The surface that this antibody Fv covers on its target, a transcriptional repressor from a Phycisphaeraceae bacterium, consists of helices and connecting loops rich in charged side chains. All structures and binding effects described here are computed from modelled interfaces, and none is measured.

Target: MNPEEARALFRSRDLRCTKQREEIYVALAASKSHPTAEELFTQVRSAEPGLSLATVYNTLETLEQCGLVRKLPSVDGKGPCRFDADVSAHVHLALPDGRILDLPRELAEPFLSALGETLRQRVEALTGEVVHRLSLHLTAHAETPPKGDFCASDDDAPASS

Starting Fv: VH: QVQLQQSGAELARPGASVKLSCKASGYTSIYGYINWVKQRTGQGLEWIGEIAPRSGRTYYNEKFKGKATLTADKSSSTAYMQLSSLTSEDSAVYFCTRDYYGYGYPDIPFAYWGQGTLVTVSA VL: QAVVTQESALTTSPGETVTLTCRSSTGADLKGLDVNWVQEKPDHLFTGLIGGDSYRLPGVPARFSGSLIGDKAALTITGAQTEDEAIYFCALTYDDSFVFGGGTKLTVL

Co-folded model of the target and the binder:
């Protein structure tokens, strides 16, 4: 993903295109590991030493709220959330050690094709929202709590600069 | 040519409210923000807040939460700022500003400025 | 909230190179922040000059350039002209919020 592609996405979502947001998003989009906010910060900080962890957290939350980033829950709700800029339909496998993997398309496609386009359209009609992506999360262990309560907060609350 | 035309001067009493307008013309982009900025006589600039006219999404300087309310009317290309519970500290010139959008550029705030609206609060 | 500091006044002469600076009161490194520069001429005539630290707006003379140097943002006017006499504000971008500096009065004698 190049900066102009990121800017077009940001503008379509009424999100201000700043250097920090572009750099964080482009780095996340290039990642194959579904990083935590701290892992992404370490990755981006080497190129941008003035960047703060608070800015990374705030940017990821903003990107998630506008639908450009998916927050992936931790396995048992105790580890930090992971983030994915690939919001296309795919299937995730949550591992006991906290990693989240993408299933290969050969294994994921039967799951995704079983979800009917009619069901997606009914959800859009019911909520008035556009469903940009579908995902399925397979958990290898006990069920985790729903939504934003799936993830531990950071060790310390990051401060704005 | 992006142009921002602001409403005329306001004279108000303490405790009253005023509503300022900012009409934009000459845009080639439907995206972006209108920002509002305060300048007291002989002093610098304070950022008040911004509104995205397309969605109505707003962000405020914490100092102005409860003081300023930003709205927009897409059909008339007009942004509004209401200042409530006026005091003498609210006497200032208020500006609206608009972003620059261009291929190869990030969004650049404070690119285009209105002429300013003087608000005078007298006891 | 951080205070953004600028020189209160600078004097230069036509043809000289002058650099205006902008920094946070906390001394934080400005690298990676979007920094914006605005010119005010008499009777509240405001014009954007530079955004994203170094992106010059269309129509702004090439003698204006922006840069980041350590803990400072800099606006450099290479070959100042008499019409550059104005007040110059910087604004630091923090996500969806902004903090203005106090402004620098540039006099061109």
């Amino acid at each position: 993903m190049n900066p102009e592609e990121a800017r077009a996405l940001f503008r379509s979502r009424d999100l201000r295109c700043t250097k920090q947001r572009e750099e964080i998003y482009v780095a996340l989009a290039a990642s194959k590991s579904h990083p935590t906010a701290e892992e992404l910060f370490t990755q981006v900080r080497s190129a941008e030493p003035g960047l703060s962890l608070a800015t990374v957290y705030n940017t990821l939350e903003t990107l998630e709220q506008c639908g450009l980033v998916r927050k992936l829950p931790s396995v048992d709700g105790k580890g930090p959330c992971r983030f994915d800029a690939d919001v296309s339909a795919h299937v995730h496998l949550a591992l006991p050690d906290g990693r989240i993997l993408d299933l290969p398309r050969e294994l994921a496609e039967p799951f995704l094709s079983a979800l009917g386009e009619t069901l997606r359209q009914r959800v859009e009609a019911l909520t008035g929202e556009v469903v940009h992506r579908l995902s399925l999360h397979l958990t290898a262990h006990a069920e985790t709590p729903p939504k934003g309560d799936f993830c531990a907060s950071d060790d310390d609350a990051p401060a704005s600069s | 040519q992006v142009q921002l035309q602001q409403s005329g001067a306001e004279l108000a009493r303490p405790g009253a409210s005023v509503k300022l307008s900012c009409k934009a013309s000459g845009y080639t982009s439907i995206y972006g923000y209108i920002n509002w900025v305060k300048q007291r006589t002989g002093q610098g600039l304070e950022w008040i807040g911004e509104i995205a006219p397309r969605s109505g999404r707003t962000y405020y300087n914490e100092k102005f939460k409860g003081k300023a309310t930003l709205t927009a009317d897409k059909s008339s290309s007009t942004a509004y700022m209401q200042l409530s519970s006026l005091t003498s500290e609210d006497s200032a010139v208020y500006f609206c500003t608009r972003d620059y959008y261009g291929y190869g550029y990030p969004d650049i705030p404070f690119a285009y400025w209105g002429q300013g609206t003087l608000v005078t609060v007298s006891a | 909230q951080a205070v953004v500091t600028q020189e209160s006044a600078l004097t230069t002469s036509p043809g000289e190179t002058v650099t205006l600076t902008c920094r946070s009161s906390t001394g934080a490194d400005l690298k990676g922040l979007d920094v914006n520069w605005v010119q005010e001429k008499p009777d509240h005539l405001f014009t954007g000059l530079i955004g994203g630290d170094s992106y010059r707006l269309p129509g702004v003379p090439a003698r204006f350039s922006g840069s980041l140097i350590g803990d400072k943002a800099a606006l450099t006017i290479t070959g100042a002209q008499t019409e550059d006499e104005a007040i110059y504000f910087c604004a630091l971008t923090y996500d969806d919020s902004f903090v203005f500096g106090g402004g620098t009065k540039l006099t061109v004698l």

Numbering is sequential along each chain, and binder residues are labelled heavy or light. Initially, the heavy chain surrounds target R11, D14 and R16, while the light chain meets target T18, K19 and R21. Each mutant is compared with the parent sequence, the best design up to that point.

Heavy P106N replaces a CDR-H3 proline that grazes target R7, R11, C17 and E22. The mutant is predicted to bind about as strongly as the parent sequence, which is retained. The asparagine packs against target C17 and T18, but heavy Y103 loses target E4, so gains and losses may cancel.

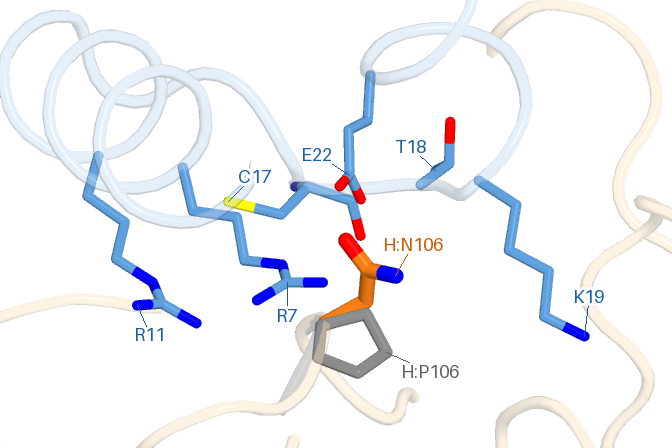
Heavy P106N near target R11, C17 and T18, with the old side chain gray, the new one orange and target residues blue. In every panel, a dashed line is a polar contact in that particular model; a bond that most other predictions lack is treated as absent in the text.

The next mutant combines heavy N35W with light D29N, K31S and D34H. Heavy N35 and light D29 skim target R16 and G50, respectively, and light K31 rests on target P49. Light D34 packs against target T18 and K19 and hydrogen-bonds to the latter's backbone. The set seems to diminish predicted affinity and is dropped. No reliable pose emerges to explain why.

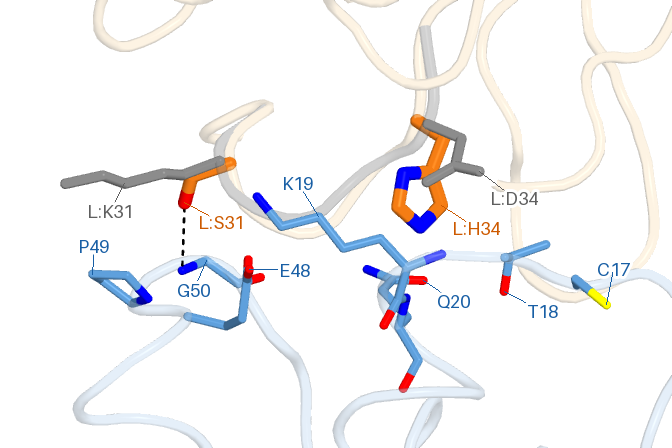
Light D34H and K31S beside target T18, K19 and P49.

Heavy G104F changes a CDR-H3 glycine whose backbone hydrogen-bonds to target E4. Binding is expected to decrease, so the glycine stays. The mutant cannot be placed with confidence, but the loop may lack room for a ring or need a conformation that favors glycine.

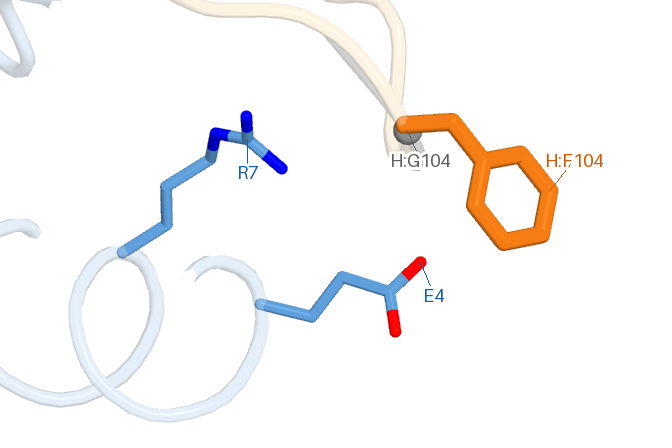
Heavy G104F with target E4 and R7.

Heavy Y103I and G104P alter neighbors that contact target E4, while light L33I and D34F alter residues lying against target K19. With these substitutions, predicted affinity slips, and none is kept. The pose is uncertain. Proline could distort CDR-H3, and phenylalanine cannot reproduce the aspartate's hydrogen bond, but these effects are not separable.

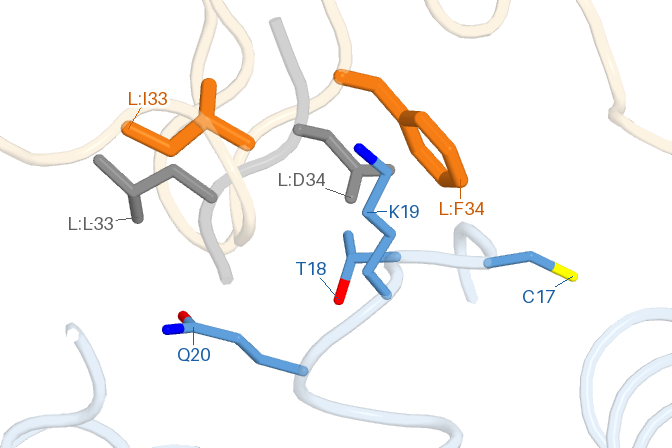
Light D34F and L33I near target T18, K19 and Q20.

Heavy Y33F removes the hydroxyl from a CDR-H1 tyrosine that packs on target R16 and hydrogen-bonds to the target D14 backbone. Modelled binding appears enhanced, and this mutant becomes the parent sequence. The phenylalanine lies across target D14, L15 and R16, suggesting that ring packing is worth more here than a hydroxyl, which must shed water to bind.

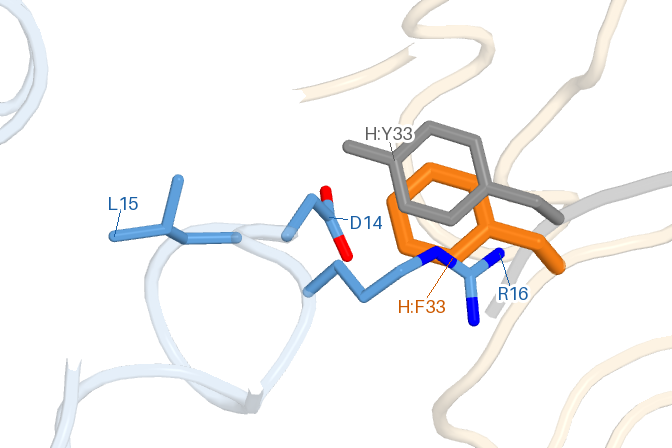
Heavy Y33F against target D14, L15 and R16.

Heavy P106L is combined with light K31R, Y94F and D95Q. Of the old light residues, K31 now only brushes the target loop around G50, Y94 has no stable contact, and D95 grazes target R21 and N58. This mutant is predicted to be the stronger binder, and all its substitutions carry forward. Light Q95 packs on target N58, and heavy Y105 gains packing along target E4, R7 and A8, although heavy D107 loses contacts with target C17. Broader coverage of the helix may explain the gain, but no substitution can be credited individually.

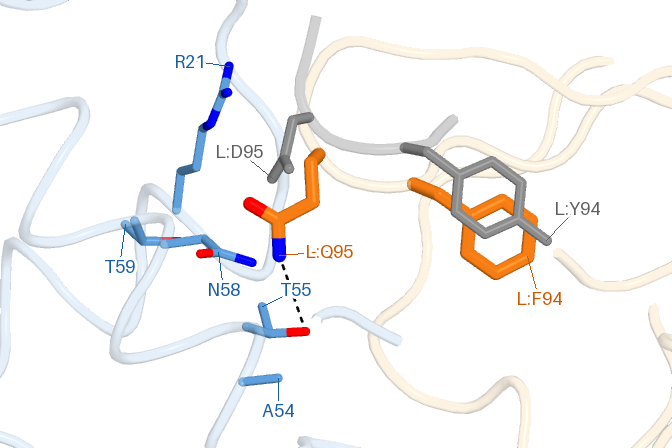
Light D95Q and Y94F near target R21, T55 and N58.

Heavy F33V shrinks the side chain covering target L15 and R16. It is accompanied by light D29Y, L33I and D34G, at positions that contact target G50, K19 and Q20, and T18 and K19, respectively. The mutant is predicted to bind far more weakly and is discarded. No dependable pose is available, though valine and glycine plausibly leave gaps under both chains.

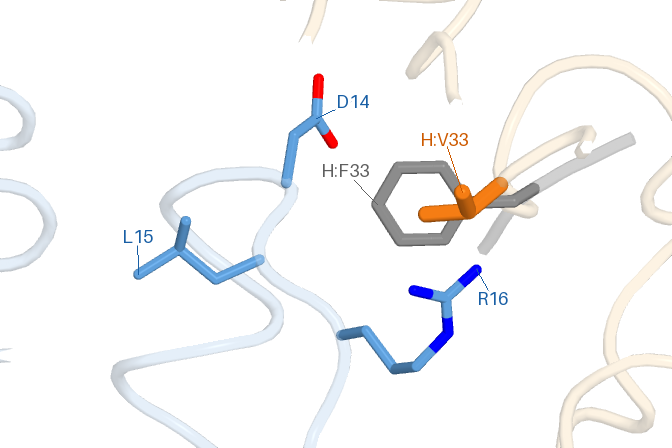
Heavy F33V beside target D14, L15 and R16.

Heavy Y105G removes the ring lying along target E4, R7, A8 and R11, and light Q95D restores aspartate opposite target N58. The pair seems to lower predicted affinity, leaving the parent sequence unchanged. The aspartate hydrogen-bonds to target T55 and N58, but the glycine only skims target R7 and R11. The lost helix packing probably outweighs the new polar contacts.

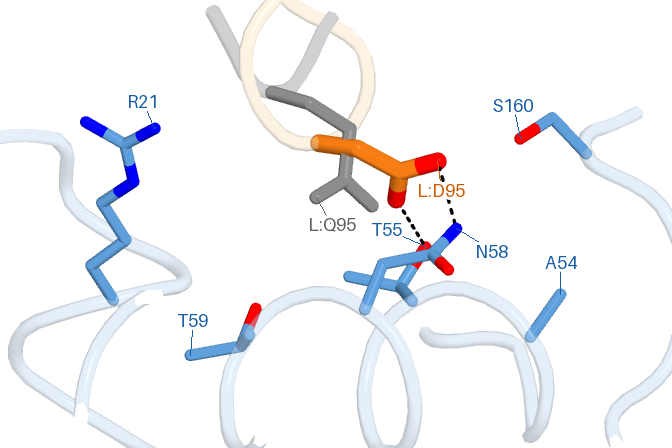
Light Q95D with target T55, N58 and T59.

Heavy F33Y, light R31K and light F94Y restore starting residues, alongside the new light G32Y. Heavy F33 covers target L15 and R16, light R31 and G32 are loosely associated with target E48 and its surroundings, and light F94 has no steady partner. Binding is expected to fall sharply, and the mutant is set aside. Heavy Y33 hydrogen-bonds to the target backbone at L15 and R16, and light Y32 reaches target A47, while light-chain packing on target G50 and N58 disappears. The result agrees with the earlier preference for phenylalanine, though the contacts do not account for its size.

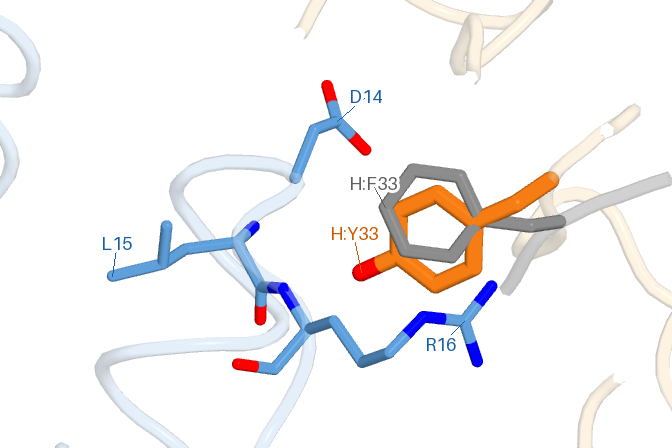
Heavy F33Y next to target D14, L15 and R16.

Heavy S29F, Y31E and Y101L are made with light F98L. The serine has no steady contact, both tyrosines pack on target R11, and light F98 packs on target R16. In this mutant, computed affinity declines, so the parent sequence stands. Heavy L101 only grazes target R11, the other new residues make no lasting contact, and heavy Y105 loses packing on target A8 and R11. Aromatic rings stack well against arginine, so removing them together is a likely cost.

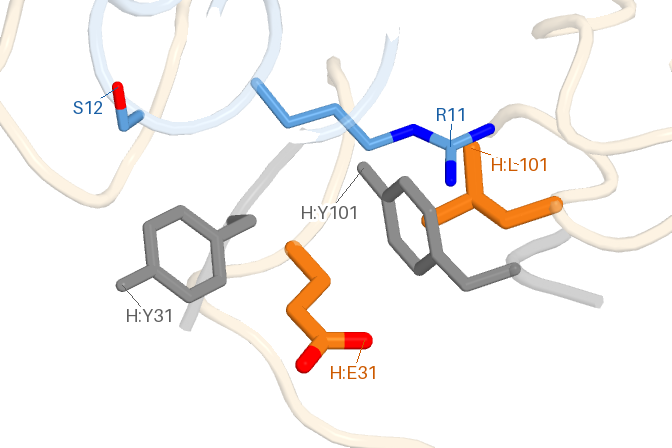
Heavy Y31E and Y101L near target R11 and S12.

Light L33G removes a CDR-L1 side chain that packs on target Q20, at a position whose backbone hydrogen-bonds to target K19. Modelled binding appears diminished, and leucine is kept. The glycine retains only a faint contact with target K19, and heavy Y105 loses target E4, R7 and A8. The leucine may therefore help seat the whole Fv.

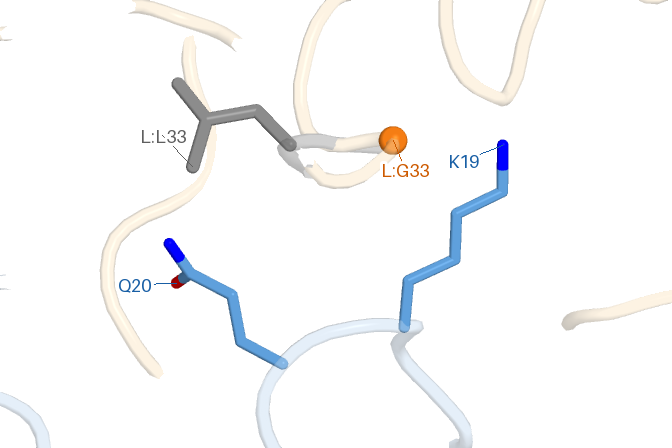
Light L33G beside target K19 and Q20.

Heavy E50N, G104Y and D107R are combined with light D96N. Heavy E50 and D107 form salt bridges with target R16, light D96 forms one with target R21, and the heavy G104 backbone now bonds to target R7. This mutant is predicted to be much the weaker binder and is not pursued. Its pose is unreliable, but stripping acids from a basic surface while adding an arginine is probably unfavorable, as is replacing the glycine.

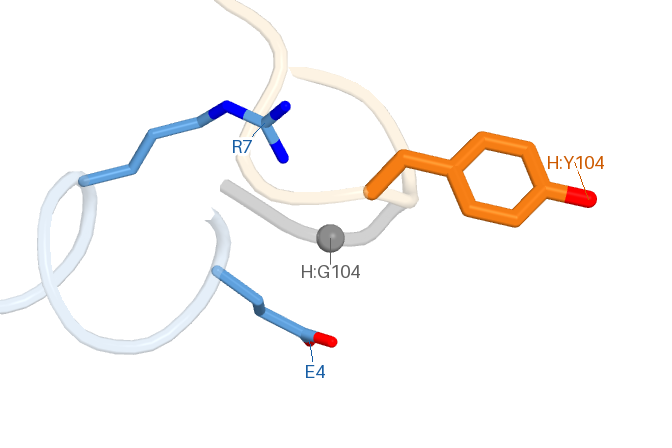
Heavy G104Y, laid onto the earlier design's pose, with target E4 and R7.

Heavy F33E replaces the ring over target L15 and R16, and heavy R54Y replaces a CDR-H2 arginine that pairs with target D14 and bonds to the target S12 backbone. The mutant is predicted to bind far more weakly and is rejected. The glutamate forms a salt bridge with target R16, but heavy Y54 offers only a backbone hydrogen bond to target D14, and heavy Y31 loses target R11. Another acid near an already paired arginine seemingly cannot offset the lost ring and charge pair.

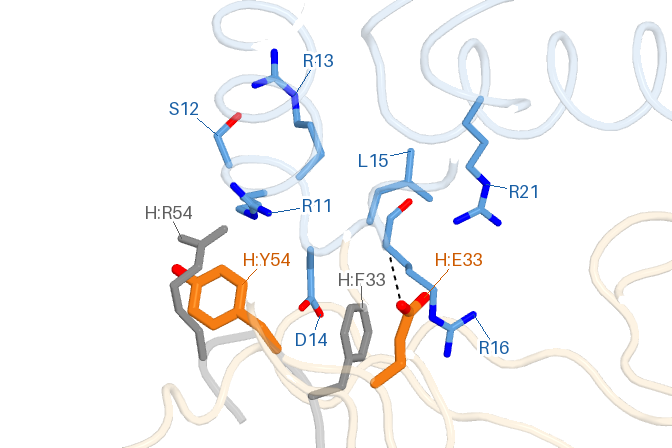
Heavy F33E and R54Y around target S12, D14 and R16.

Heavy Y101L and D107M alter CDR-H3, where the tyrosine packs on target R11 and the aspartate pairs with target R16. The substitutions seem to enhance predicted affinity, and both enter the parent sequence. The methionine packs on target R11, which the leucine only brushes. It may supply nonpolar cover for that arginine, while heavy E50 and D99 still satisfy target R16. Neither substitution is tested alone.

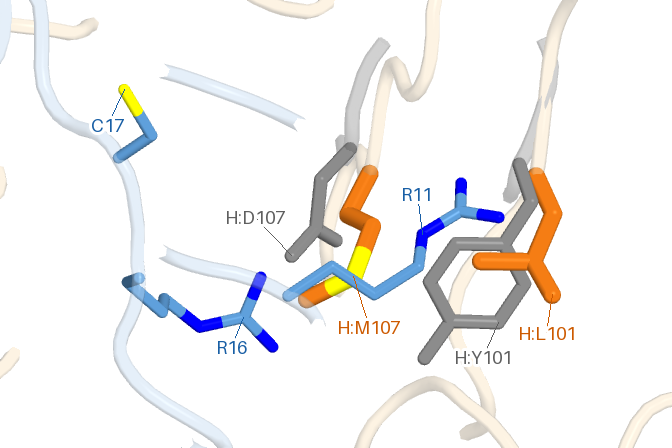
Heavy D107M and Y101L with target R11, R16 and C17.

Heavy F33R, R54Q and G104R are made with light D34N. The old heavy residues contact target D14 and R16, S12 and D14, and R7, respectively, and light D34 holds target T18 and K19. Binding is expected to decrease greatly, and the parent sequence is retained. No credible pose results, although added arginines near target R7 and R16 could be repelled.

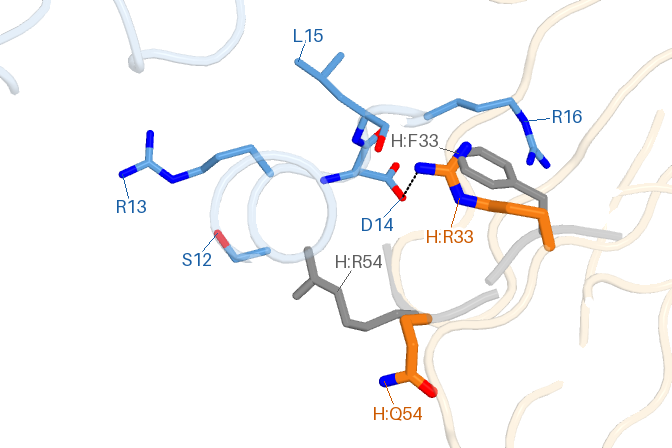
Heavy F33R and R54Q near target S12, D14 and R16.

The best design overall carries heavy Y33F, Y101L, P106L and D107M with light K31R, Y94F and D95Q. It is predicted to bind far better than the starting Fv, and its interface is modelled with moderate confidence.

Final Fv: VH: QVQLQQSGAELARPGASVKLSCKASGYTSIYGFINWVKQRTGQGLEWIGEIAPRSGRTYYNEKFKGKATLTADKSSSTAYMQLSSLTSEDSAVYFCTRDYLGYGYLMIPFAYWGQGTLVTVSA VL: QAVVTQESALTTSPGETVTLTCRSSTGADLRGLDVNWVQEKPDHLFTGLIGGDSYRLPGVPARFSGSLIGDKAALTITGAQTEDEAIYFCALTFQDSFVFGGGTKLTVL

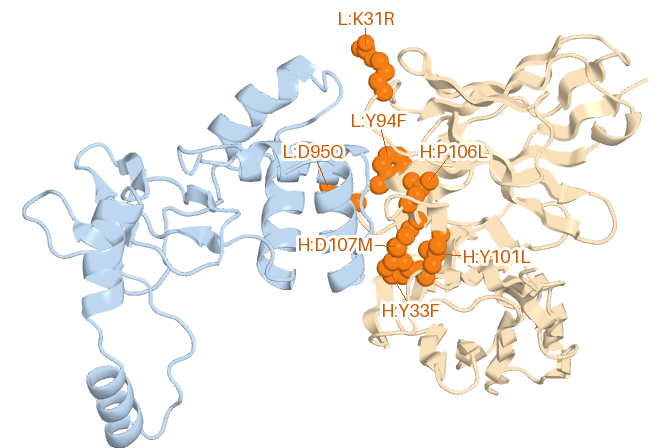
The final complex, with the target pale blue, the binder pale orange and side chains that differ from the start as orange spheres.

For this target, the predictions favor aromatic and nonpolar packing supported by matched charges. Heavy 33 prefers phenylalanine over target D14 and R16, heavy 104 glycine beside target R7, and light 33 leucine near target K19 and Q20. Combined substitutions also suggest keeping heavy Y105 along the target helix from E4 to R11, with heavy Y31 and M107 covering target R11 and light F98 against target R16.

The best model pairs heavy E50 and D99 with target R16, heavy R54 with target D14, light D53 with target K19 and light D96 with target R21, while light D34 bonds to the target K19 backbone. The predictions disfavor enlarging heavy 104 or removing the light 33 side chain. Less directly, they argue against placing arginines near the target's own, neutralizing several acids at once, or trading the rings at heavy 33 and 105 for small or charged residues.